# Side-chain substitutions in a minibinder against a Niabella DUF2116 protein

The site on this DUF2116 family Zn-ribbon domain-containing protein from Niabella poses a mixed chemical problem: its strands present aromatic and aliphatic side chains amid lysines, arginines and acidic loop residues. The binder, an 88-residue helical protein, must cover the nonpolar surface while accommodating those charges.

Target: MYAENQLNMPTPPSSPKKCLFCHKPVKGRSDKKFCDDYCRNNYNNAQKGNATNLIRNVNNALRKNRQLLSGHLKEGDKNIKIQRSKLQSAGFQFKYSTNQYRTKDGRTYFFCYDFGYLLLENEWVLVVRK

Starting binder: PSREERVRRLSREAEELLDAVIFNVEMAGPRITRAEIRKIIVEILTGNGVTGLNERYLDRIVEALHRGASFEEKRRVFRELYLAARLQ

This is the structural model for those sequences.
């Protein structure tokens, strides 16, 4: 516990401000965010865990995207055309890519590592490999 | 289907295959040779069931790609190659 509780001073009425971790009233200055070091440490650790989960989820989505693209492109072939709905129904997430490549003619390929795609007319998708 | 409908369909197919060709040529880098460009075109077209490529039209698209011609020129020349192989 912080030394402030050991100073034998009258504690002012708690402000309506609550601890960010335990949600109990926080005594002291208006800028105080946590009851004590325990609450602060646990809040910070939970925030780190949330960030780690987000990174893992995006990485998993990218791995699945790559697997779906590579599964359609036979070894030895340089390209294949597939319907967008086929990728989407298999769980492909178009919002995640590792990088883009724009050709000199203005075509934009989206890549999940070494496999990429180009959006074509009529909901077709051209799959390519580096 | 009418000849006009076949030409329209084949023209769309040609442009889609040209996109794959341009992508693979660009991935090979700025030092790509005409022989390497020819190989890419032949591999993509044969992998998509196209045979009987006219050598003059093939030479034209290889040259257009090598010198970095406009998209319009590449599209026109590649379409000629593709239609000549597919309308027979």
């Amino acid at each position: 516990m912080y030394a402030e509780n050991q100073l034998n001073m009258p504690t002012p009425p708690s402000s309506p401000k609550k601890c960010l971790f335990c949600h109990k009233p926080v005594k002291g200055r208006s800028d105080k965010k946590f009851c004590d070091d325990y609450c602060r440490n646990n809040y910070n650790n939970a925030q780190k865990g949330n960030a780690t989960n987000l990174i893992r989820n995006v990485n998993n989505a990218l791995r699945k995207n790559r697997q779906l693209l590579s599964g359609h492109l036979k070894e030895g072939d340089k390209n294949i055309k597939i319907q967008r709905s086929k990728l989407q129904s298999a769980g492909f997430q178009f919002k995640y890519s590792t990088n883009q490549y724009r050709t000199k003619d203005g075509r934009t390929y989206f890549f999940c590592y070494d496999f990429g795609y180009l959006l074509l007319e009529n909901e077709w998708v051209l799959v390519v490999r580096k | 289907p009418s000849r006009e409908e076949r030409v329209r369909r084949l023209s769309r197919e040609a442009e889609e295959l040209l996109d794959a060709v341009i992508f693979n040529v660009e991935m090979a880098g700025p030092r790509i040779t005409r022989a390497e460009i020819r190989k890419i075109i032949v591999e993509i077209l044969t992998g998509n069931g196209v045979t009987g490529l006219n050598e003059r039209y093939l030479d034209r698209i290889v040259e257009a790609l090598h010198r970095g011609a406009s998209f319009e020129e590449k599209r026109r020349v590649f379409r000629e190659l593709y239609l000549a192989a597919r309308l027979q």

All structures and binding effects here are computed rather than measured. Substitutions are in the binder, and each design is compared with the baseline, the best design up to that point.

## Design 1: D19M and N48Y

Applied to the baseline, D19M with N48Y is predicted to disfavor binding strongly. In helix 1, D19 forms a salt bridge with target R107, which methionine cannot reproduce. N48, in helix 2, only grazes target N79. The variant has no reliable placement, so its contacts are unknown.

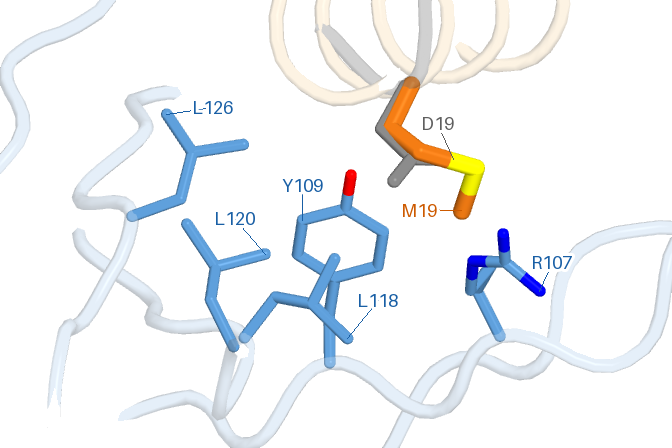
D19M overlaid on the earlier pose near target R107, Y109 and L118, with the old side chain gray, the new one orange and target residues blue. Throughout, dashed lines are the polar contacts of just the one model drawn; the text follows the consensus of the predictions, so the two can differ.

## Design 2: E16R and F23V

Per the model, E16R with F23V probably impairs recognition severely. In helix 1, E16 pairs with target K81, while F23 lies against target Y101, Y109, F111 and V128. No dependable pose emerges; charge reversal and loss of the ring could each be responsible.

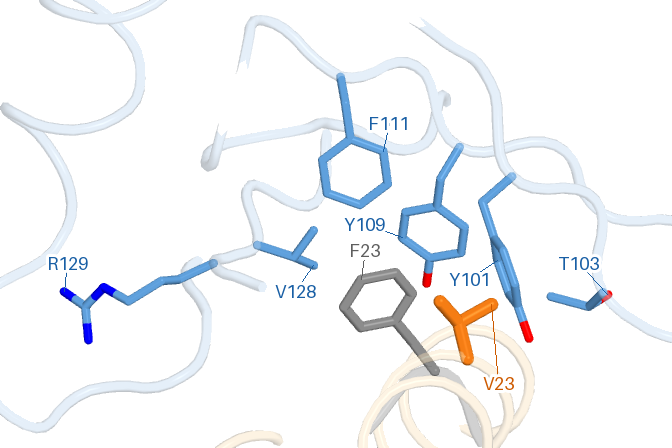
F23V near target Y101, Y109, F111 and V128.

## Design 3: E26V and E43S

The computed outcome of E26V with E43S is a large loss. E26, in helix 1, hydrogen-bonds to target Y101 and the backbone of target K104; E43, in helix 2, forms a salt bridge with target K78. Both carboxylates are removed, a plausible reason why the binding mode becomes uncertain.

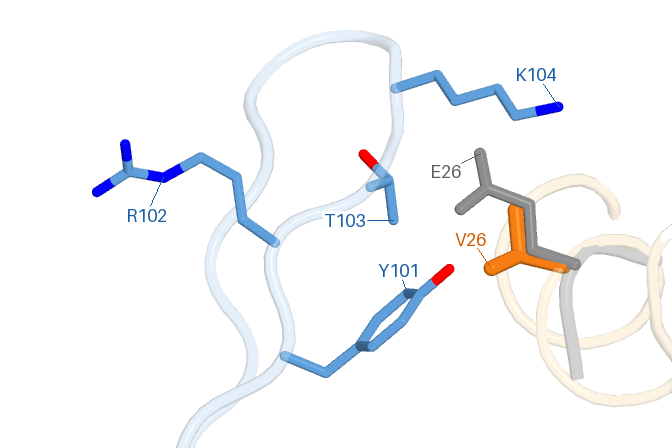
E26V overlaid on the earlier pose near target Y101, T103 and K104.

## Design 4: E15L and D19Y

With E15L and D19Y, predicted binding decreases sharply. Both original helix 1 residues form salt bridges with target R107. Removing them together may leave that arginine poorly compensated, although the new pose is too uncertain to show this.

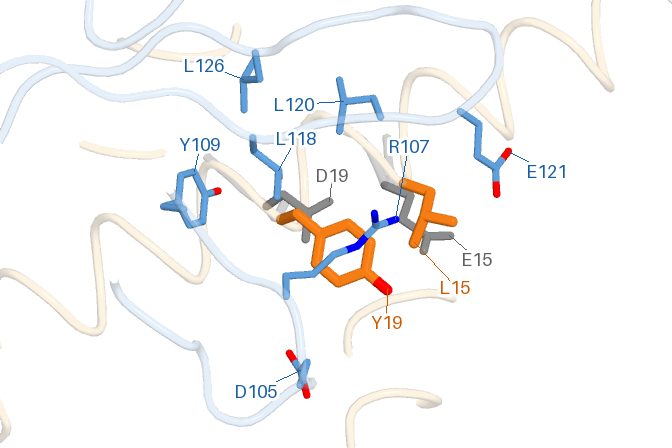
E15L and D19Y near target R107, Y109, L118 and L120.

## Design 5: V21I and F71L

With V21I and F71L in place, the binder is expected to bind better. Position 21, in helix 1, makes no persistent target contact before or after, and L71, in helix 4, rests on target D105 as phenylalanine did. Target R107 loses its salt bridge to E15 and its packing with D19, and now lies near the binder's like-charged R75. These contacts do not explain the gain. Both substitutions enter the baseline.

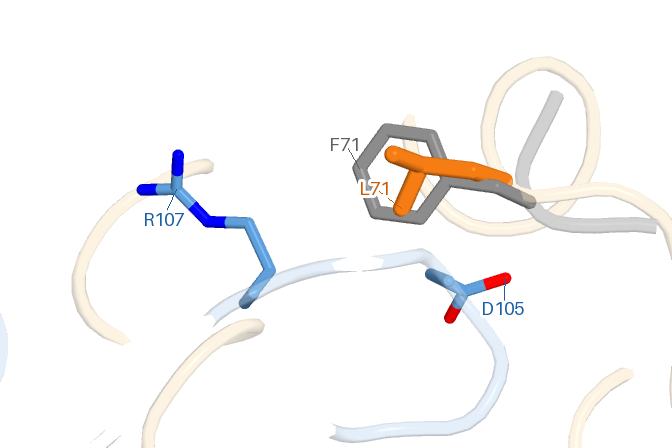
F71L near target D105 and R107.

## Design 6: R12H and E26D

Relative to the new baseline, R12H with E26D gives a large predicted loss and no trustworthy pose. R12, in helix 1, scarcely reaches target N122. Aspartate keeps the charge at position 26 but is a methylene shorter, perhaps too short to reach target Y101 and the K104 backbone.

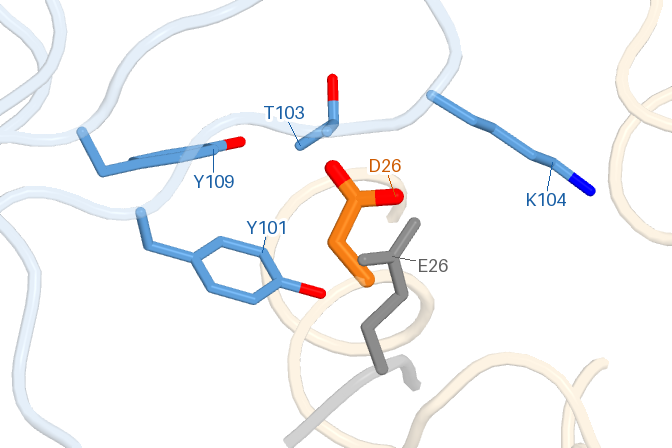
E26D near target Y101, T103 and K104.

## Design 7: N24V and E26F

N24V with E26F strongly disfavors binding in the model. N24, in helix 1, leans on target K78, and phenylalanine cannot accept the hydrogen bonds of E26. Lost polar contacts may contribute, but the variant cannot be placed with confidence.

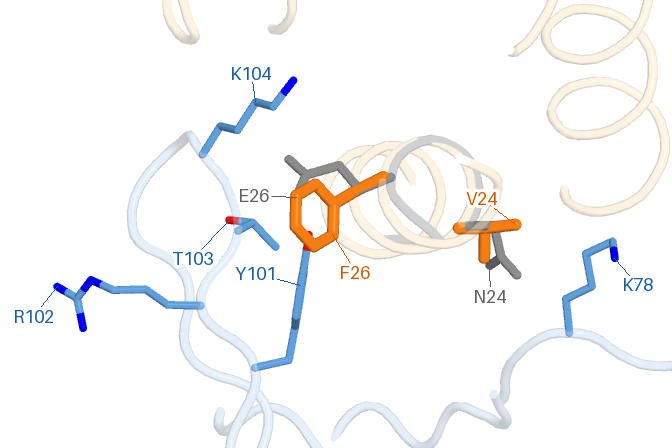
N24V and E26F overlaid on the earlier pose near target K78, Y101 and K104.

## Design 8: L17A and K74M

According to the model, L17A with K74M probably weakens recognition greatly. L17, in helix 1, makes only marginal contact with target N79, though truncating it might loosen the binder's own packing. Methionine cannot keep the salt bridge from K74, in helix 4, to target D105. The resulting pose is unresolved.

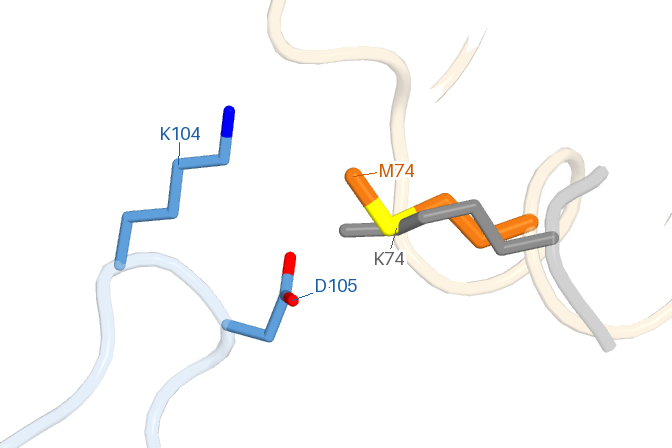
K74M near target K104 and D105.

## Design 9: D19A and E26D

For modelled engagement of the target, D19A with E26D is a major loss, without a credible pose. Alanine removes the charge facing target R107 and offers less surface to target L118, while aspartate again shortens position 26. Either could account for the result.

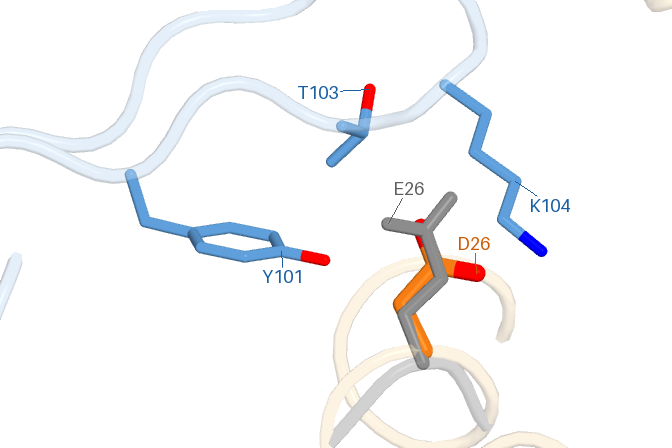
E26D overlaid on the earlier pose near target Y101, T103 and K104.

## Design 10: N24Y and L71F

With N24Y and L71F, predicted binding increases. Whereas N24 merely packs against target K78, Y24 also reaches target V128 and hydrogen-bonds to the backbones of target K78 and R129. The restored F71 contacts target R107 as well as D105. E15 and D19 recover their lost contacts with target R107, R75 no longer crowds it, and N48 hydrogen-bonds to target N79.

Tyrosine's long reach and polar tip offer a plausible explanation, although its effect is not isolated. Both substitutions carry forward, alongside V21I.

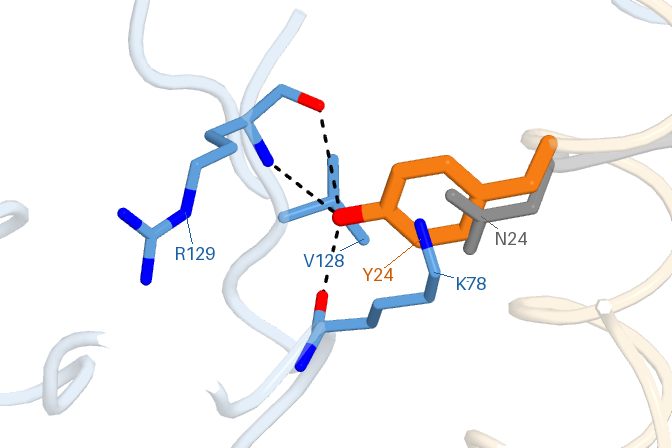
N24Y near target K78, V128 and R129.

## Design 11: S70D and V77H

Carrying S70D and V77H, the binder is expected to bind about as well as the baseline. Neither loop position 70 nor position 77 in helix 4 steadily contacts the target in either design, which may explain the tolerance. The baseline is unchanged.

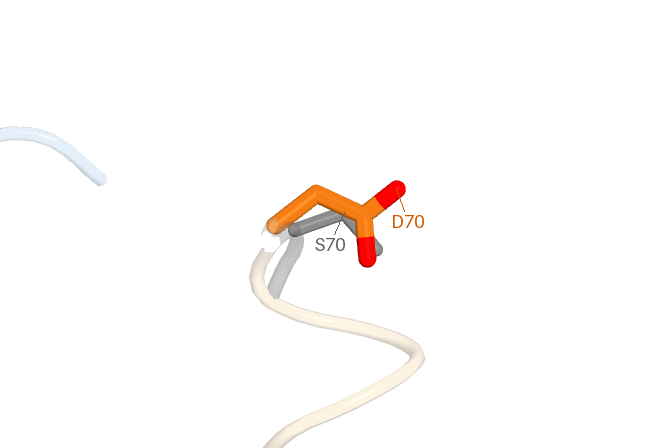
S70D, with no target residue close enough to be drawn.

## Design 12: E16R and M27R

The predicted outcome for E16R with M27R is a large loss. R16 still packs against target L120, but the salt bridge to target K81 becomes a pairing of like charges. R27, in helix 1, keeps methionine's contact with target Y101 but brings positive charge near target K130. The hydrogen bond from N48 to target N79 also disappears. With packing largely preserved, repulsion is a likely cause.

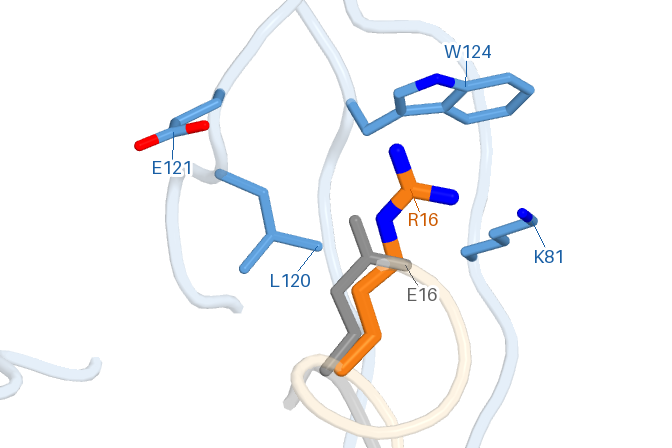
E16R near target K81 and L120.

## Design 13: Y24L and I44N

Y24L with I44N is computed to disfavor binding heavily, leaving the pose in doubt. Leucine lacks the hydroxyl available for hydrogen bonds to the backbones of target K78 and R129. Asparagine makes position 44, in helix 2, polar where isoleucine packs against target K78. Both may weaken the hold on that lysine.

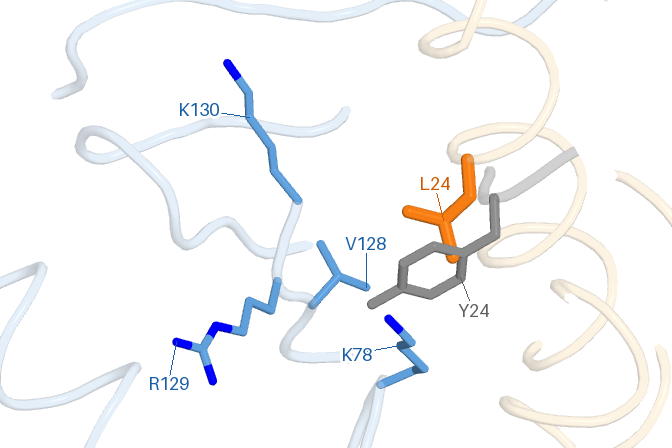
Y24L near target K78, V128 and R129.

## Design 14: R9E and D19Y

Per the model, R9E with D19Y probably enhances recognition. Y19 trades the salt bridge to target R107 for a hydrogen bond, keeps its packing on target R107 and L118 and its backbone hydrogen bond to target Y109, and extends to target L120. The binder's I22 now meets target T103. Position 9, in helix 1, makes no lasting contact, although its new negative charge might suit this basic site.

D19Y also appears in design 4, but there it accompanies E15L and lacks Y24 and I21, so its value may depend on context. Both substitutions join the baseline.

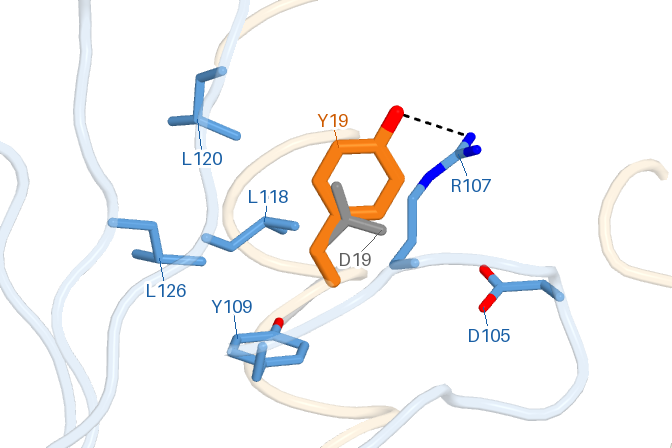
D19Y near target R107, Y109, L118 and L120.

## Design 15: Y19K and I44V

With Y19K and I44V, computed binding falls steeply. K19 retains packing on target R107 and L118 and the backbone hydrogen bond to target Y109, but loses target L120 and the hydrogen bond to R107. I22 no longer contacts target T103. Since V44 still packs against target K78, the changes around position 19 are the likelier cause.

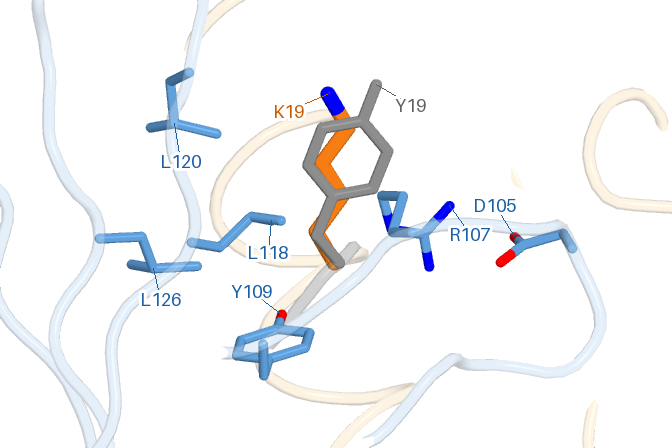
Y19K near target R107, Y109, L118 and L120.

## Design 16: L17M and E26Q

With L17M and E26Q in place, the binder is expected to bind much worse. It adopts a different pose: M17 lies against target I55, and Q26 only brushes target K95, S97 and Q100. The hydrogen bonds to target Y101 and K104 are gone. Glutamine matches glutamate's length, hinting that the carboxylate itself matters, though L17M may contribute.

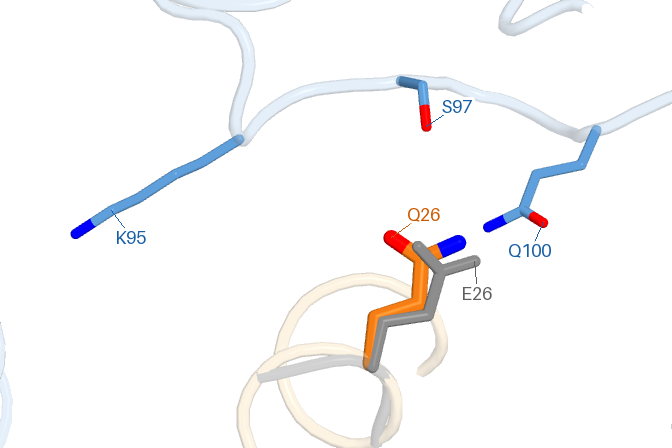
E26Q near target K95, S97 and Q100, with the old binder laid onto the new pose.

## Final design and requirements of the site

Design 14 is the best overall, carrying R9E, D19Y, V21I and N24Y. Its predicted binding is far better than that of the starting binder, and its interface is modelled confidently.

Final binder: PSREERVRELSREAEELLYAIIFYVEMAGPRITRAEIRKIIVEILTGNGVTGLNERYLDRIVEALHRGASFEEKRRVFRELYLAARLQ

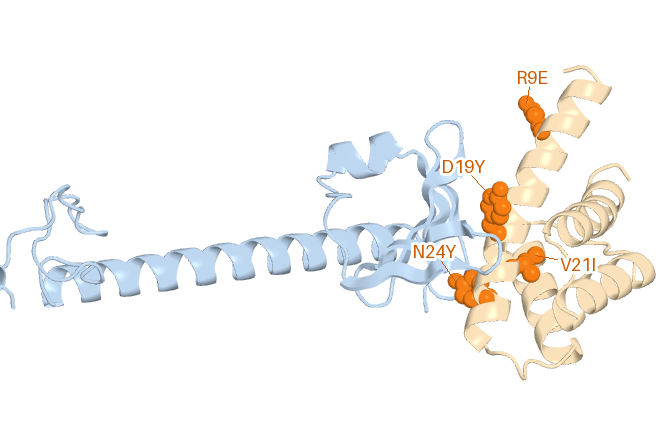
The final complex, with the target pale blue, the binder pale orange and side chains that differ from the start as orange spheres.

The predictions favor an interface carried by helix 1, with aromatic side chains over the target's strands. F23 covers target Y101, Y109, F111 and V128. Tyrosines combine packing with hydrogen bonding, Y19 beside target R107, L118 and L120, and Y24 beside target K78, V128 and R129.

Glutamate is favored at position 16, opposite target K81, and at 26, beside target Y101 and the K104 backbone. In helix 2, acidic E43 and nonpolar I44 hold target K78, while polar N48 meets target N79.

The predictions argue against positive charge at 16, 19 or 27, smaller side chains at 23 or 24, and removing both acids at 15 and 19 together. Every design that replaces E26 fares far worse, even with aspartate or glutamine. Because substitutions come in pairs throughout, these preferences for individual positions remain inferences.